User: Which surface does this 93-residue minibinder cover on its target, a glyoxalase/fosfomycin resistance/dioxygenase domain-containing protein from Gammaproteobacteria?

Target: MYIQPYLFFNGTCEEAVTFYAKALGGKVVMLSRFKDAPTPPPSSDPDGGPQATPEQIKENDNRVMHARVEVHGQVIMASDCPSHFTYEGIHGCSIALGFDDVATGEKAFNQLAEGGQVGMPFGETFWSERFGMVVDRFGVSWMVNAGKPKAVPEGG

Starting binder: GRPSLEELAARAREAAEKFPESSEYRRYLERLLELIENGELRRAEERAEAASYYFAMVLAMVKDLTPRLRRRIAEAQSLSAAIHEELERQRAQ

In silico complex, binder last:
């Protein structure tokens, strides 16, 4: 049994997964692009239904159909929304990271925060030696815990 | 039993041919089949995974698919997933 996040982007997937590999000390282990097959010539076919126009296919060429980032034996999957679909962004979720080492967690938080929006500065809380919240420059929300958990106060 | 990679590939070719030649769905199946035909099985495994997730995303998120197109994409998704599983199984042996 495993749980793996799948992230959707709007043309920035390769940049994002490269960024996460660097920020989290991982590697992009697989990346497949839409252009990995020859583009067929346009044709009209009334039974074909809705599909990308030739301009949208060309726009999609460098977009990522599927990618995997391996981070300490764990996997983040990602892809780009094709240009002929409506992209609605990433909402209502956050990826929580835990680091035993505070210095390593701080580096990860600071790198994820580059070009993003810090929601909660990386600092001590009543439950954690260091905790912070950030939405990165690609729109992904992160929570970062580092160090030993603290005892939770009663009646809290 | 379990269909062979060759049988799955034949079914996927038939599924691809139901789409127009300009179809992105046909294009993605044909690339997978090309990799299998060329013996590039590690790349085929990765492409099968990618195509399976892509087809599943289209089925889940695109509201205005005609019933005919939806059935064709569902078949493509099922075959891509089966090919991925078979290639993964062969690699693990």
């Amino acid at each position: 049994m495993y749980i793996q996040p799948y992230l959707f982007f709007n043309g920035t997937c390769e940049e994002a997964v490269t960024f996460y590999a660097k920020a989290l000390g991982g590697k992009v282990v697989m990346l497949s692009r839409f252009k990995d097959a020859p583009t067929p010539p346009p044709s009209s076919d009334p039974d074909g239904g809705p599909q990308a126009t030739p301009e949208q296919i060309k726009e999609n060429d460098n977009r990522v159909m599927h990618a995997r980032v391996e981070v300490h034996g764990q996997v983040i999957m990602a892809s780009d929304c094709p240009s002929h679909f409506t992209y609605e962004g990433i909402h209502g979720c956050s990826i929580a990271l835990g680091f035993d080492d505070v210095a390593t967690g701080e580096k990860a938080f600071n790198q994820l925060a580059e070009g993003g929006q810090v929601g909660m500065p990386f600092g001590e809380t009543f439950w954690s030696e260091r905790f912070g919240m950030v939405v990165d420059r690609f729109g992904v929300s992160w929570m970062v815990n580092a160090g030993k958990p603290k005892a939770v106060p009663e009646g809290g | 039993g379990r269909p062979s990679l060759e049988e799955l590939a034949a079914r996927a070719r038939e599924a691809a041919e139901k789409f127009p030649e300009s179809s992105e769905y046909r294009r993605y199946l044909e690339r997978l089949l090309e990799l299998i035909e060329n013996g590039e099985l590690r790349r085929a495994e990765e492409r099968a995974e990618a195509a399976s997730y892509y087809f599943a995303m289209v089925l889940a998120m695109v509201k205005d698919l005609t019933p005919r197109l939806r059935r064709r994409i569902a078949e493509a998704q099922s075959l891509s997933a089966a090919i991925h599983e078979e290639l993964e199984r062969q690699r693990a042996q």

Reply: It covers a sheet and neighboring loops. The binder's third helix lies across the target's Tyr6, Phe8, Met65, His66 and Met77, while its second helix reaches the target's Asp36, Pro40 and His84. All structures, and all gains or losses in binding, are computed rather than measured.

User: What happens with lysine in place of Glu49, leucine in place of Tyr54 and alanine in place of Val62?

Reply: Predicted binding is reduced. The binder sits differently, and position 49 loses its hydrogen bond to target His66 and salt bridge to target Arg68, which may repel lysine. Leu54 meets target Thr39 and Pro42, away from the tyrosine's aromatic partners.

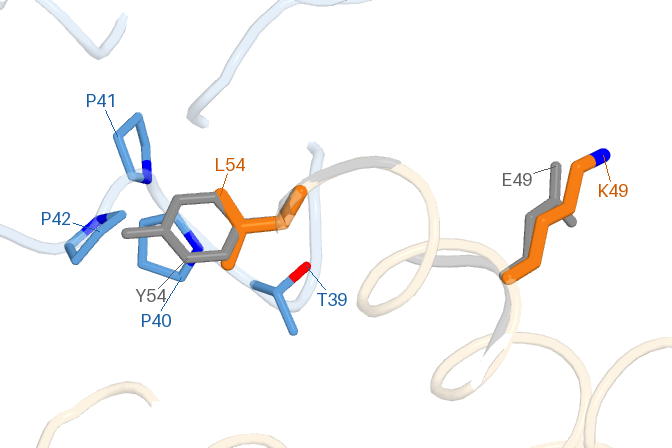
Leucine at 54 and lysine at 49 (orange) near target Thr39 and Pro42 (blue), with the old side chains (gray) overlaid on the new pose. In every panel, a dashed line is a polar contact in that particular model; some don't hold up in repeat predictions, and the text doesn't count them.

User: And leucine in place of both Ser22 and Met57?

Reply: The modelled interaction gets much weaker, with no reliable placement. Ser22's hydrogen bond to target Ser43 needs a hydroxyl, and branched leucine may fit target Phe8, Pro82 and Phe85 less well than flexible methionine.

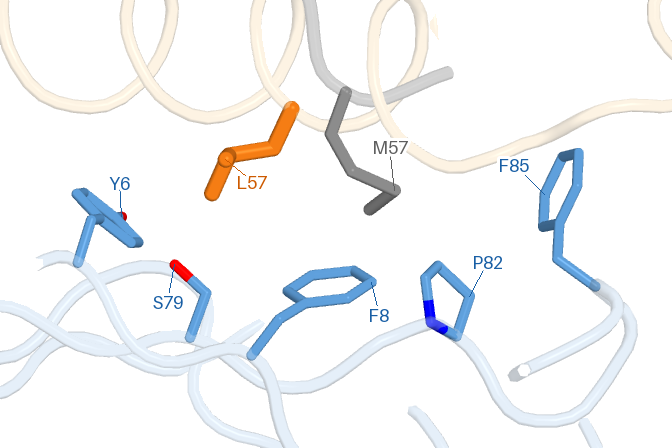
Leucine in place of Met57, with target Phe8, Pro82 and Phe85.

User: Alanine in place of Glu21 and phenylalanine in place of Tyr53?

Reply: Predicted binding is essentially unchanged, so neither is kept. The ring still rests against target Tyr6, His66 and Met77, suggesting that its hydroxyl is dispensable.

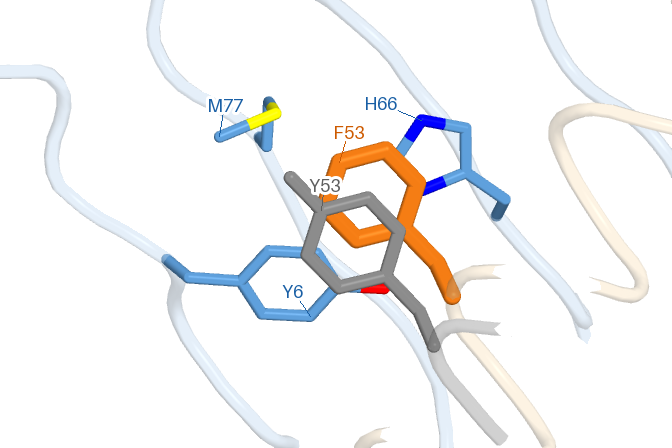
Phenylalanine in place of Tyr53, with target Tyr6, His66 and Met77.

User: Threonine in place of Glu24, glycine in place of Glu49 and methionine in place of Ala50?

Reply: This candidate is computed to be highly unfavorable, and its position is uncertain. It removes the carboxylates that engage target His84, His66 and Arg68, and methionine may crowd target Met65.

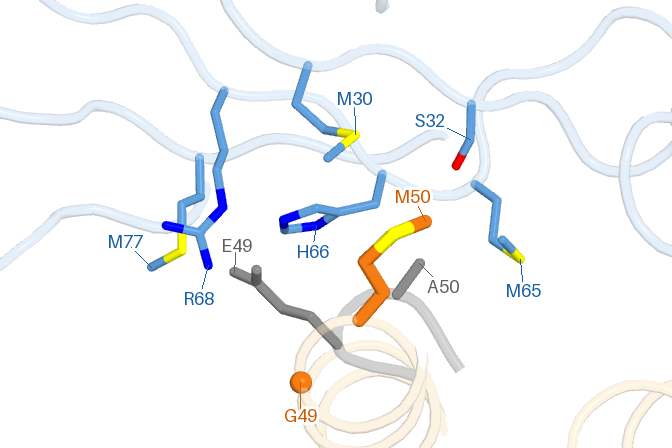
Methionine at 50 and glycine at 49, with target Met65, His66 and Arg68.

User: Isoleucine in place of both Tyr25 and Ala50, with aspartate in place of Glu49?

Reply: These are predicted to diminish binding. No dependable arrangement emerges, but the shorter aspartate may struggle to reach target Arg68, and isoleucine may overfill alanine's space.

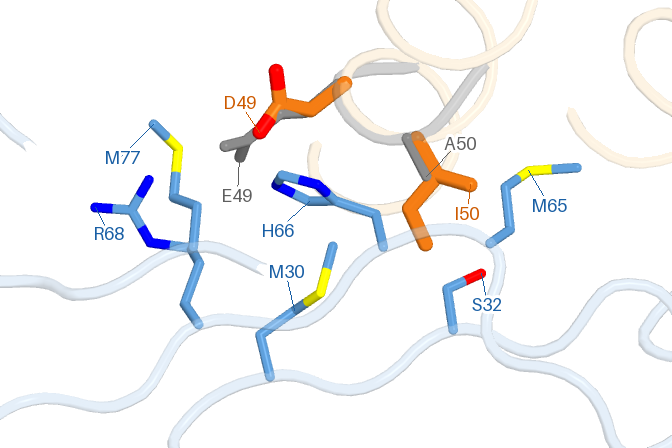
Isoleucine at 50 and aspartate at 49, overlaid on the earlier pose near target Met65, His66 and Arg68.

User: Glycine in place of Ala51 and glutamate in place of Asp64?

Reply: The candidate is far less likely to bind, by the model, and cannot be placed reliably. Ala51 only grazes target Met65 and Asp64 has no steady partner, so contacts explain little. Glycine may destabilize the third helix.

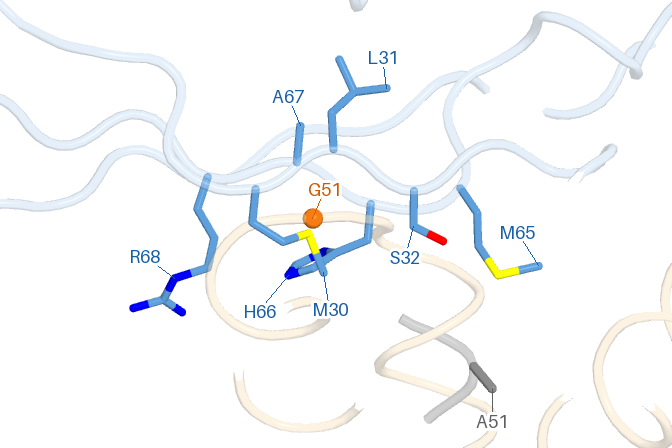
Glycine in place of Ala51, overlaid on the earlier pose near target Met65.

User: Phenylalanine in place of Tyr28 and threonine in place of Arg72?

Reply: Predicted binding is greatly reduced, leaving the arrangement unclear. Originally Tyr28 leans on target Met65 and Arg72 brushes target Asp47, which hardly explains so large a loss.

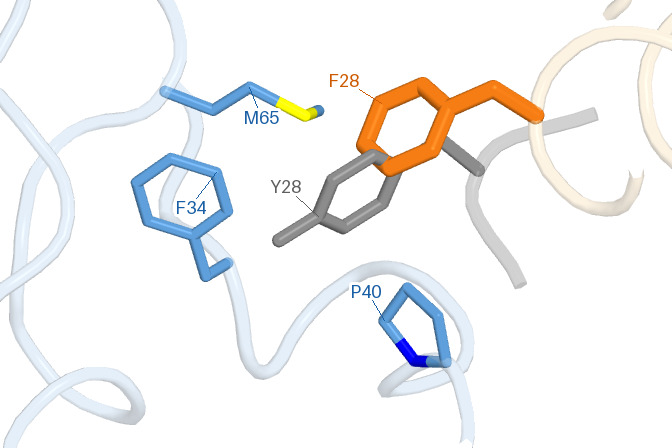
Phenylalanine in place of Tyr28, with target Phe34, Pro40 and Met65.

User: Lysine in place of Met61 and arginine in place of Gln90?

Reply: The pair is predicted to boost binding, and this candidate becomes the running best. Unlike the methionine, Lys61 settles against target Phe8, plausibly through its long hydrocarbon stem. Position 90 makes no lasting contact, though neither substitution is tested alone.

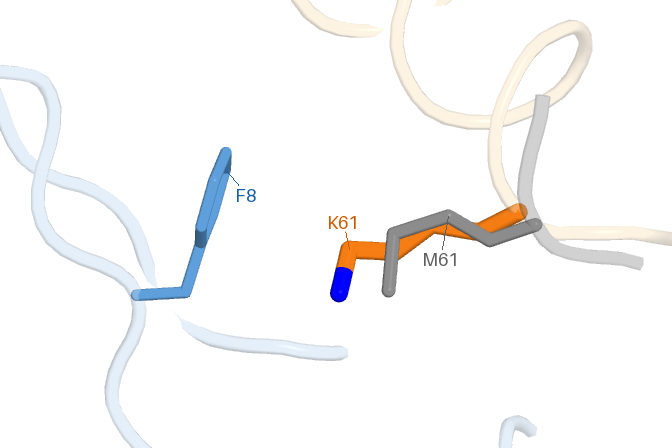
Lysine in place of Met61, with target Phe8.

User: Arginine in place of both Glu46 and Tyr53, with glycine in place of Leu69?

Reply: The modelled interaction gets weaker than in the running best. The binder shifts, position 46 leaves target Met30, and Arg53 hydrogen-bonds to target His66 but gives up Tyr6 and Met77.

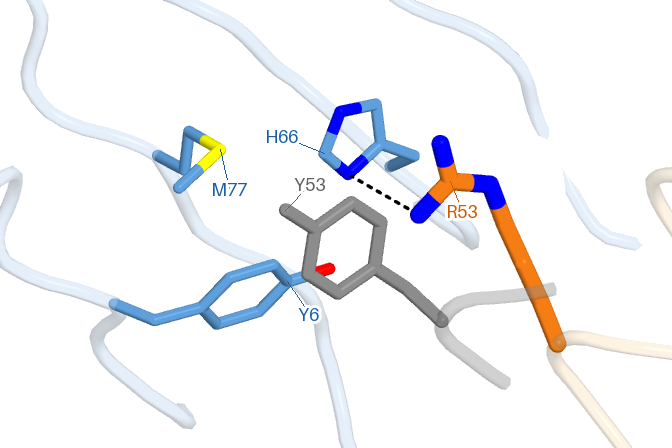
Arginine in place of Tyr53, with target Tyr6, His66 and Met77.

User: Isoleucine in place of Tyr28 and leucine in place of Tyr54?

Reply: This is computed to be unfavorable. Both keep target Met65, but Ile28 loses target Phe34, and Leu54 loses target Pro82 and Phe85. The smaller side chains apparently cannot span this hydrophobic patch.

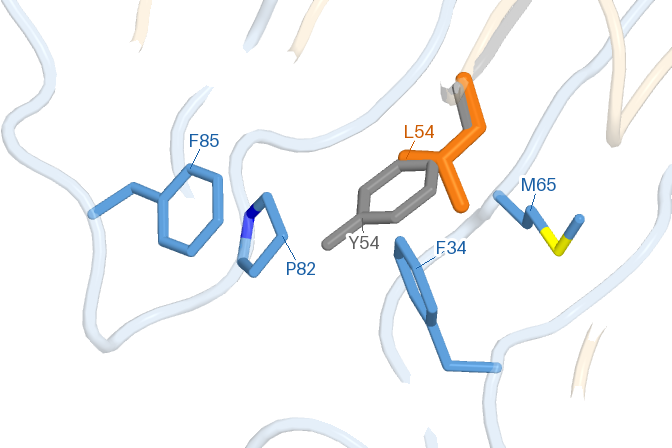
Leucine in place of Tyr54, with target Phe34, Met65, Pro82 and Phe85.

User: Histidine in place of Glu24, with isoleucine in place of both Tyr28 and Tyr53?

Reply: Predicted binding is reduced. Ile53 retains only target His66, losing Tyr6 and Met77, while the binder's Glu49 and Ala50 lose touch with that histidine. A broad ring seems to suit position 53 better.

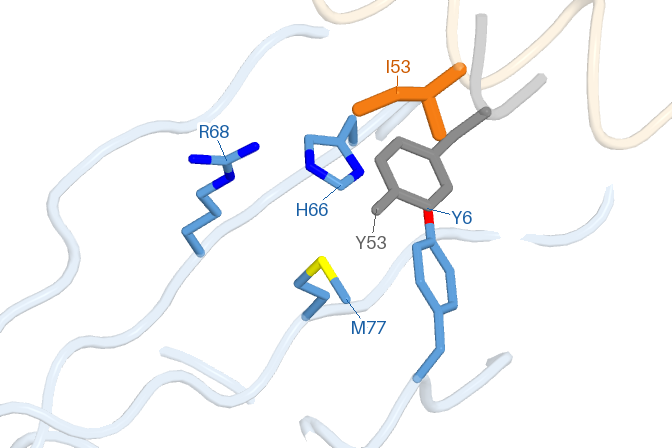
Isoleucine in place of Tyr53, with target Tyr6, His66 and Met77.

User: Tryptophan in place of Arg47 and phenylalanine in place of Met57?

Reply: The modelled interaction gets stronger, and both join the running best. Trp47 trades a hydrogen bond to target Ser32 for packing across Ser32, Asp36 and Ala37, while keeping target Met65. Phe57 reaches target Phe8, Pro82 and Phe85, where Met57 in the preceding best meets only Phe8. Either ring may help by burying more surface.

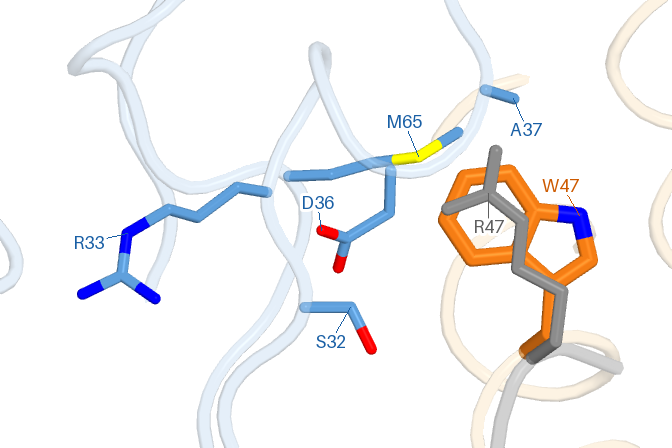
Tryptophan in place of Arg47, with target Ser32, Asp36, Ala37 and Met65.

User: Isoleucine in place of Ala51, methionine in place of Leu65 and leucine in place of Ile73?

Reply: Predicted binding is improved, and all three carry forward. Ile51 presses against target Met65, perhaps filling a gap left by alanine. Binder position 65 lets go of target Pro50 and position 73 stays off the interface, though either could act indirectly.

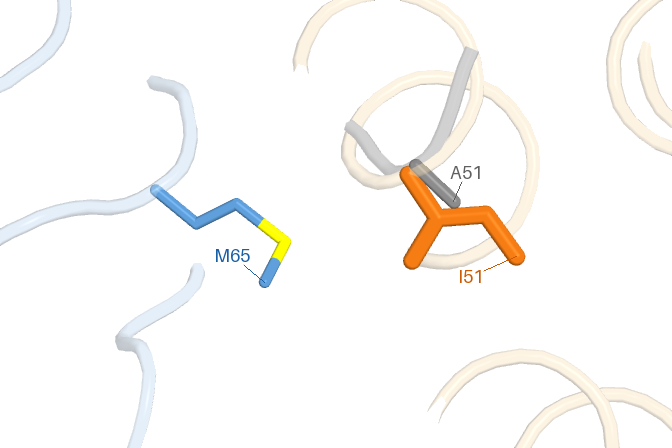
Isoleucine in place of Ala51, with target Met65.

User: Aspartate in place of Glu49, methionine in place of Ala50 and tryptophan in place of Lys61?

Reply: These are predicted to diminish binding sharply, with no trustworthy placement. Possible causes are a shortened reach to target Arg68, crowding at target Met65 and His66, and extra bulk beside target Phe85, which Lys61 now touches.

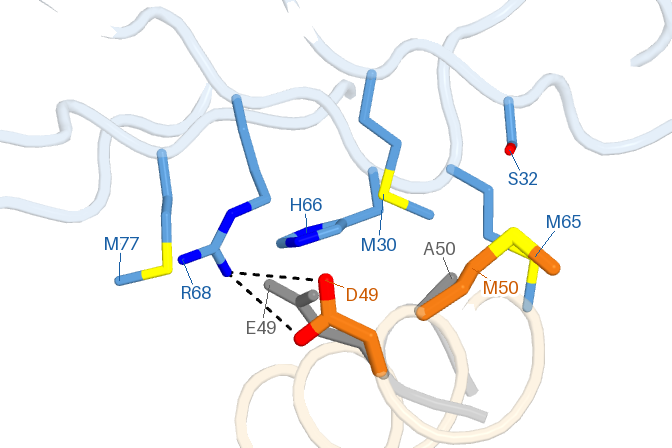
Methionine at 50 and aspartate at 49, with target Met65, His66 and Arg68.

User: Isoleucine in place of Arg31, tryptophan in place of Tyr53 and serine in place of Tyr54?

Reply: By the model, this candidate is much less likely to bind. Trp53 keeps the tyrosine's partners, so suspicion falls on Ser54, which loses target Phe34 and Pro82, and Ile31, which loses the hydrogen bond to target Asp36's backbone.

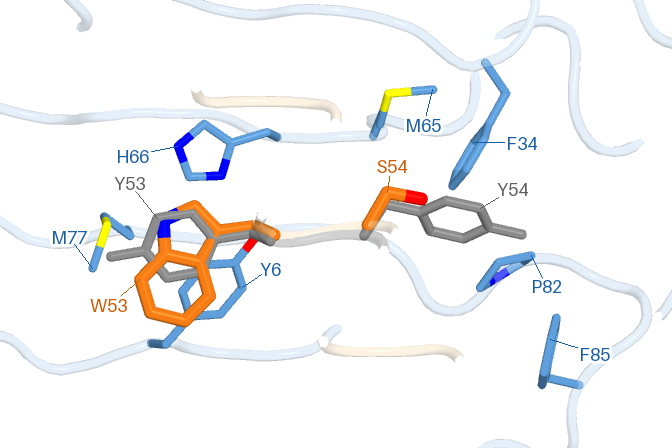
Tryptophan at 53 and serine at 54, with target Tyr6, Phe34, His66 and Pro82.

User: Glutamine in place of Pro20, alanine in place of Arg27 and arginine in place of Leu69?

Reply: Predicted binding is about the same, so the running best stands. Gln20 hydrogen-bonds to target Ser43, and Arg69 to the backbone of target Asp47 and Gly48, perhaps offsetting the loss of Arg27's hold on target Ala37, Pro38 and Pro40.

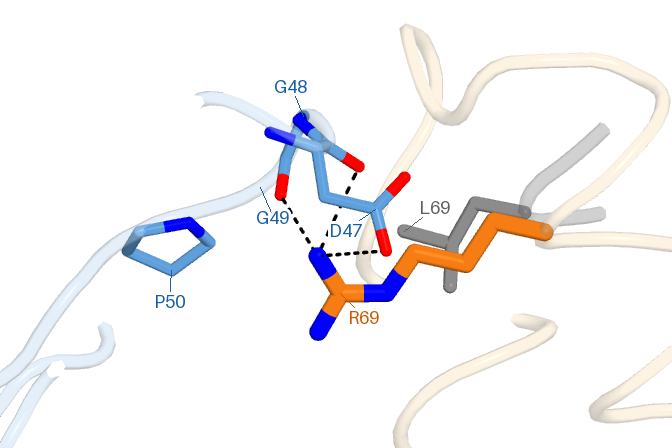
Arginine in place of Leu69, with target Asp47 and Gly48.

User: Phenylalanine in place of Arg31, with glutamate in place of both Ala50 and Arg72?

Reply: The combination is computed to be strongly unfavorable. Glu50 gains a hydrogen bond to target Ser32 but leaves target Met65, and burying its charge may be costly. Hydrogen bonds to target Asp36, Pro38 and His84 also disappear.

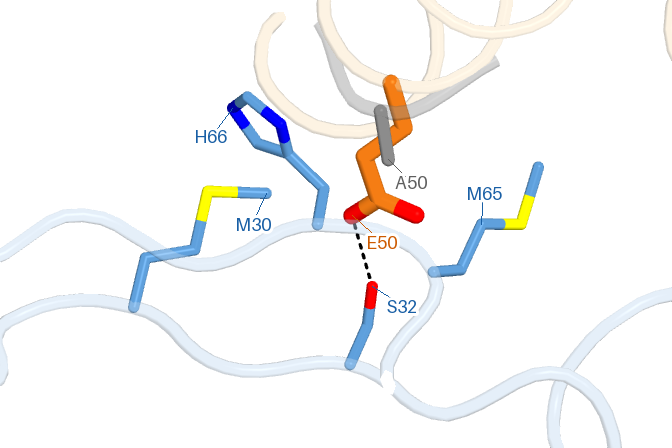
Glutamate in place of Ala50, with target Met30, Ser32, Met65 and His66.

User: Lysine in place of Glu21 and glutamine in place of Glu46?

Reply: The modelled interaction holds roughly steady, and neither is adopted. Position 21 still skims target Pro40 and Gln46 still lies against target Met30, so neither seems to need a negative charge.

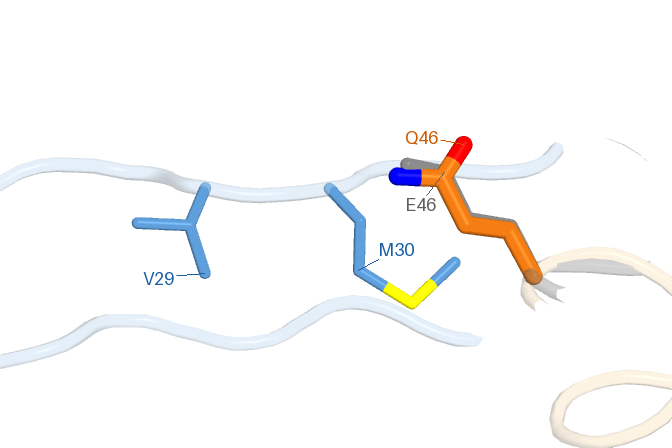
Glutamine in place of Glu46, with target Val29 and Met30.

User: Which design is best overall?

Reply: The one carrying Trp47, Ile51, Phe57, Lys61, Met65, Leu73 and Arg90, whose predicted binding is greatly improved over the start.

Its sequence: GRPSLEELAARAREAAEKFPESSEYRRYLERLLELIENGELRRAEEWAEAISYYFAFVLAKVKDMTPRLRRRLAEAQSLSAAIHEELERRRAQ

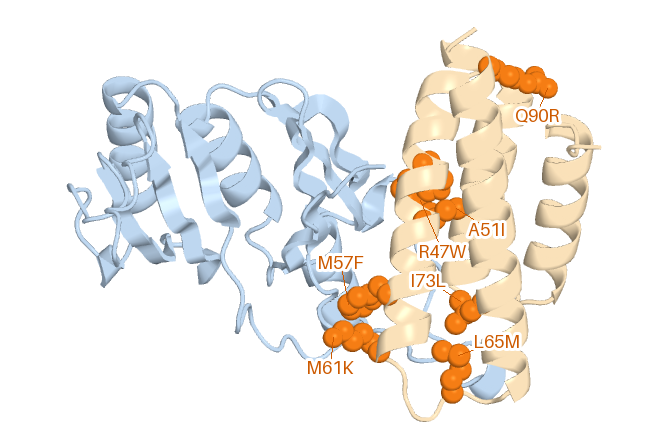
The final complex, with the target pale blue, the binder pale orange and substituted side chains as orange spheres.

User: What does this target want from a binder?

Reply: The predictions favor a largely hydrophobic third helix: Trp47 and Ile51 over target Met65, tyrosine or phenylalanine at 53 against target Tyr6, His66 and Met77, Tyr54 against target Phe34, and Phe57 and Lys61 by target Phe85. They also favor keeping Ala50 small and preserving the polar links from Glu49 to target His66 and Arg68, Glu24 to target His84, and Arg31 to target Asp36.

They disfavor bulk or charge at binder position 50, a shortened or positive side chain at 49, loss of the rings at 53 and 54, and glycine within that helix. Because the substitutions come in groups, each single-position preference remains an inference.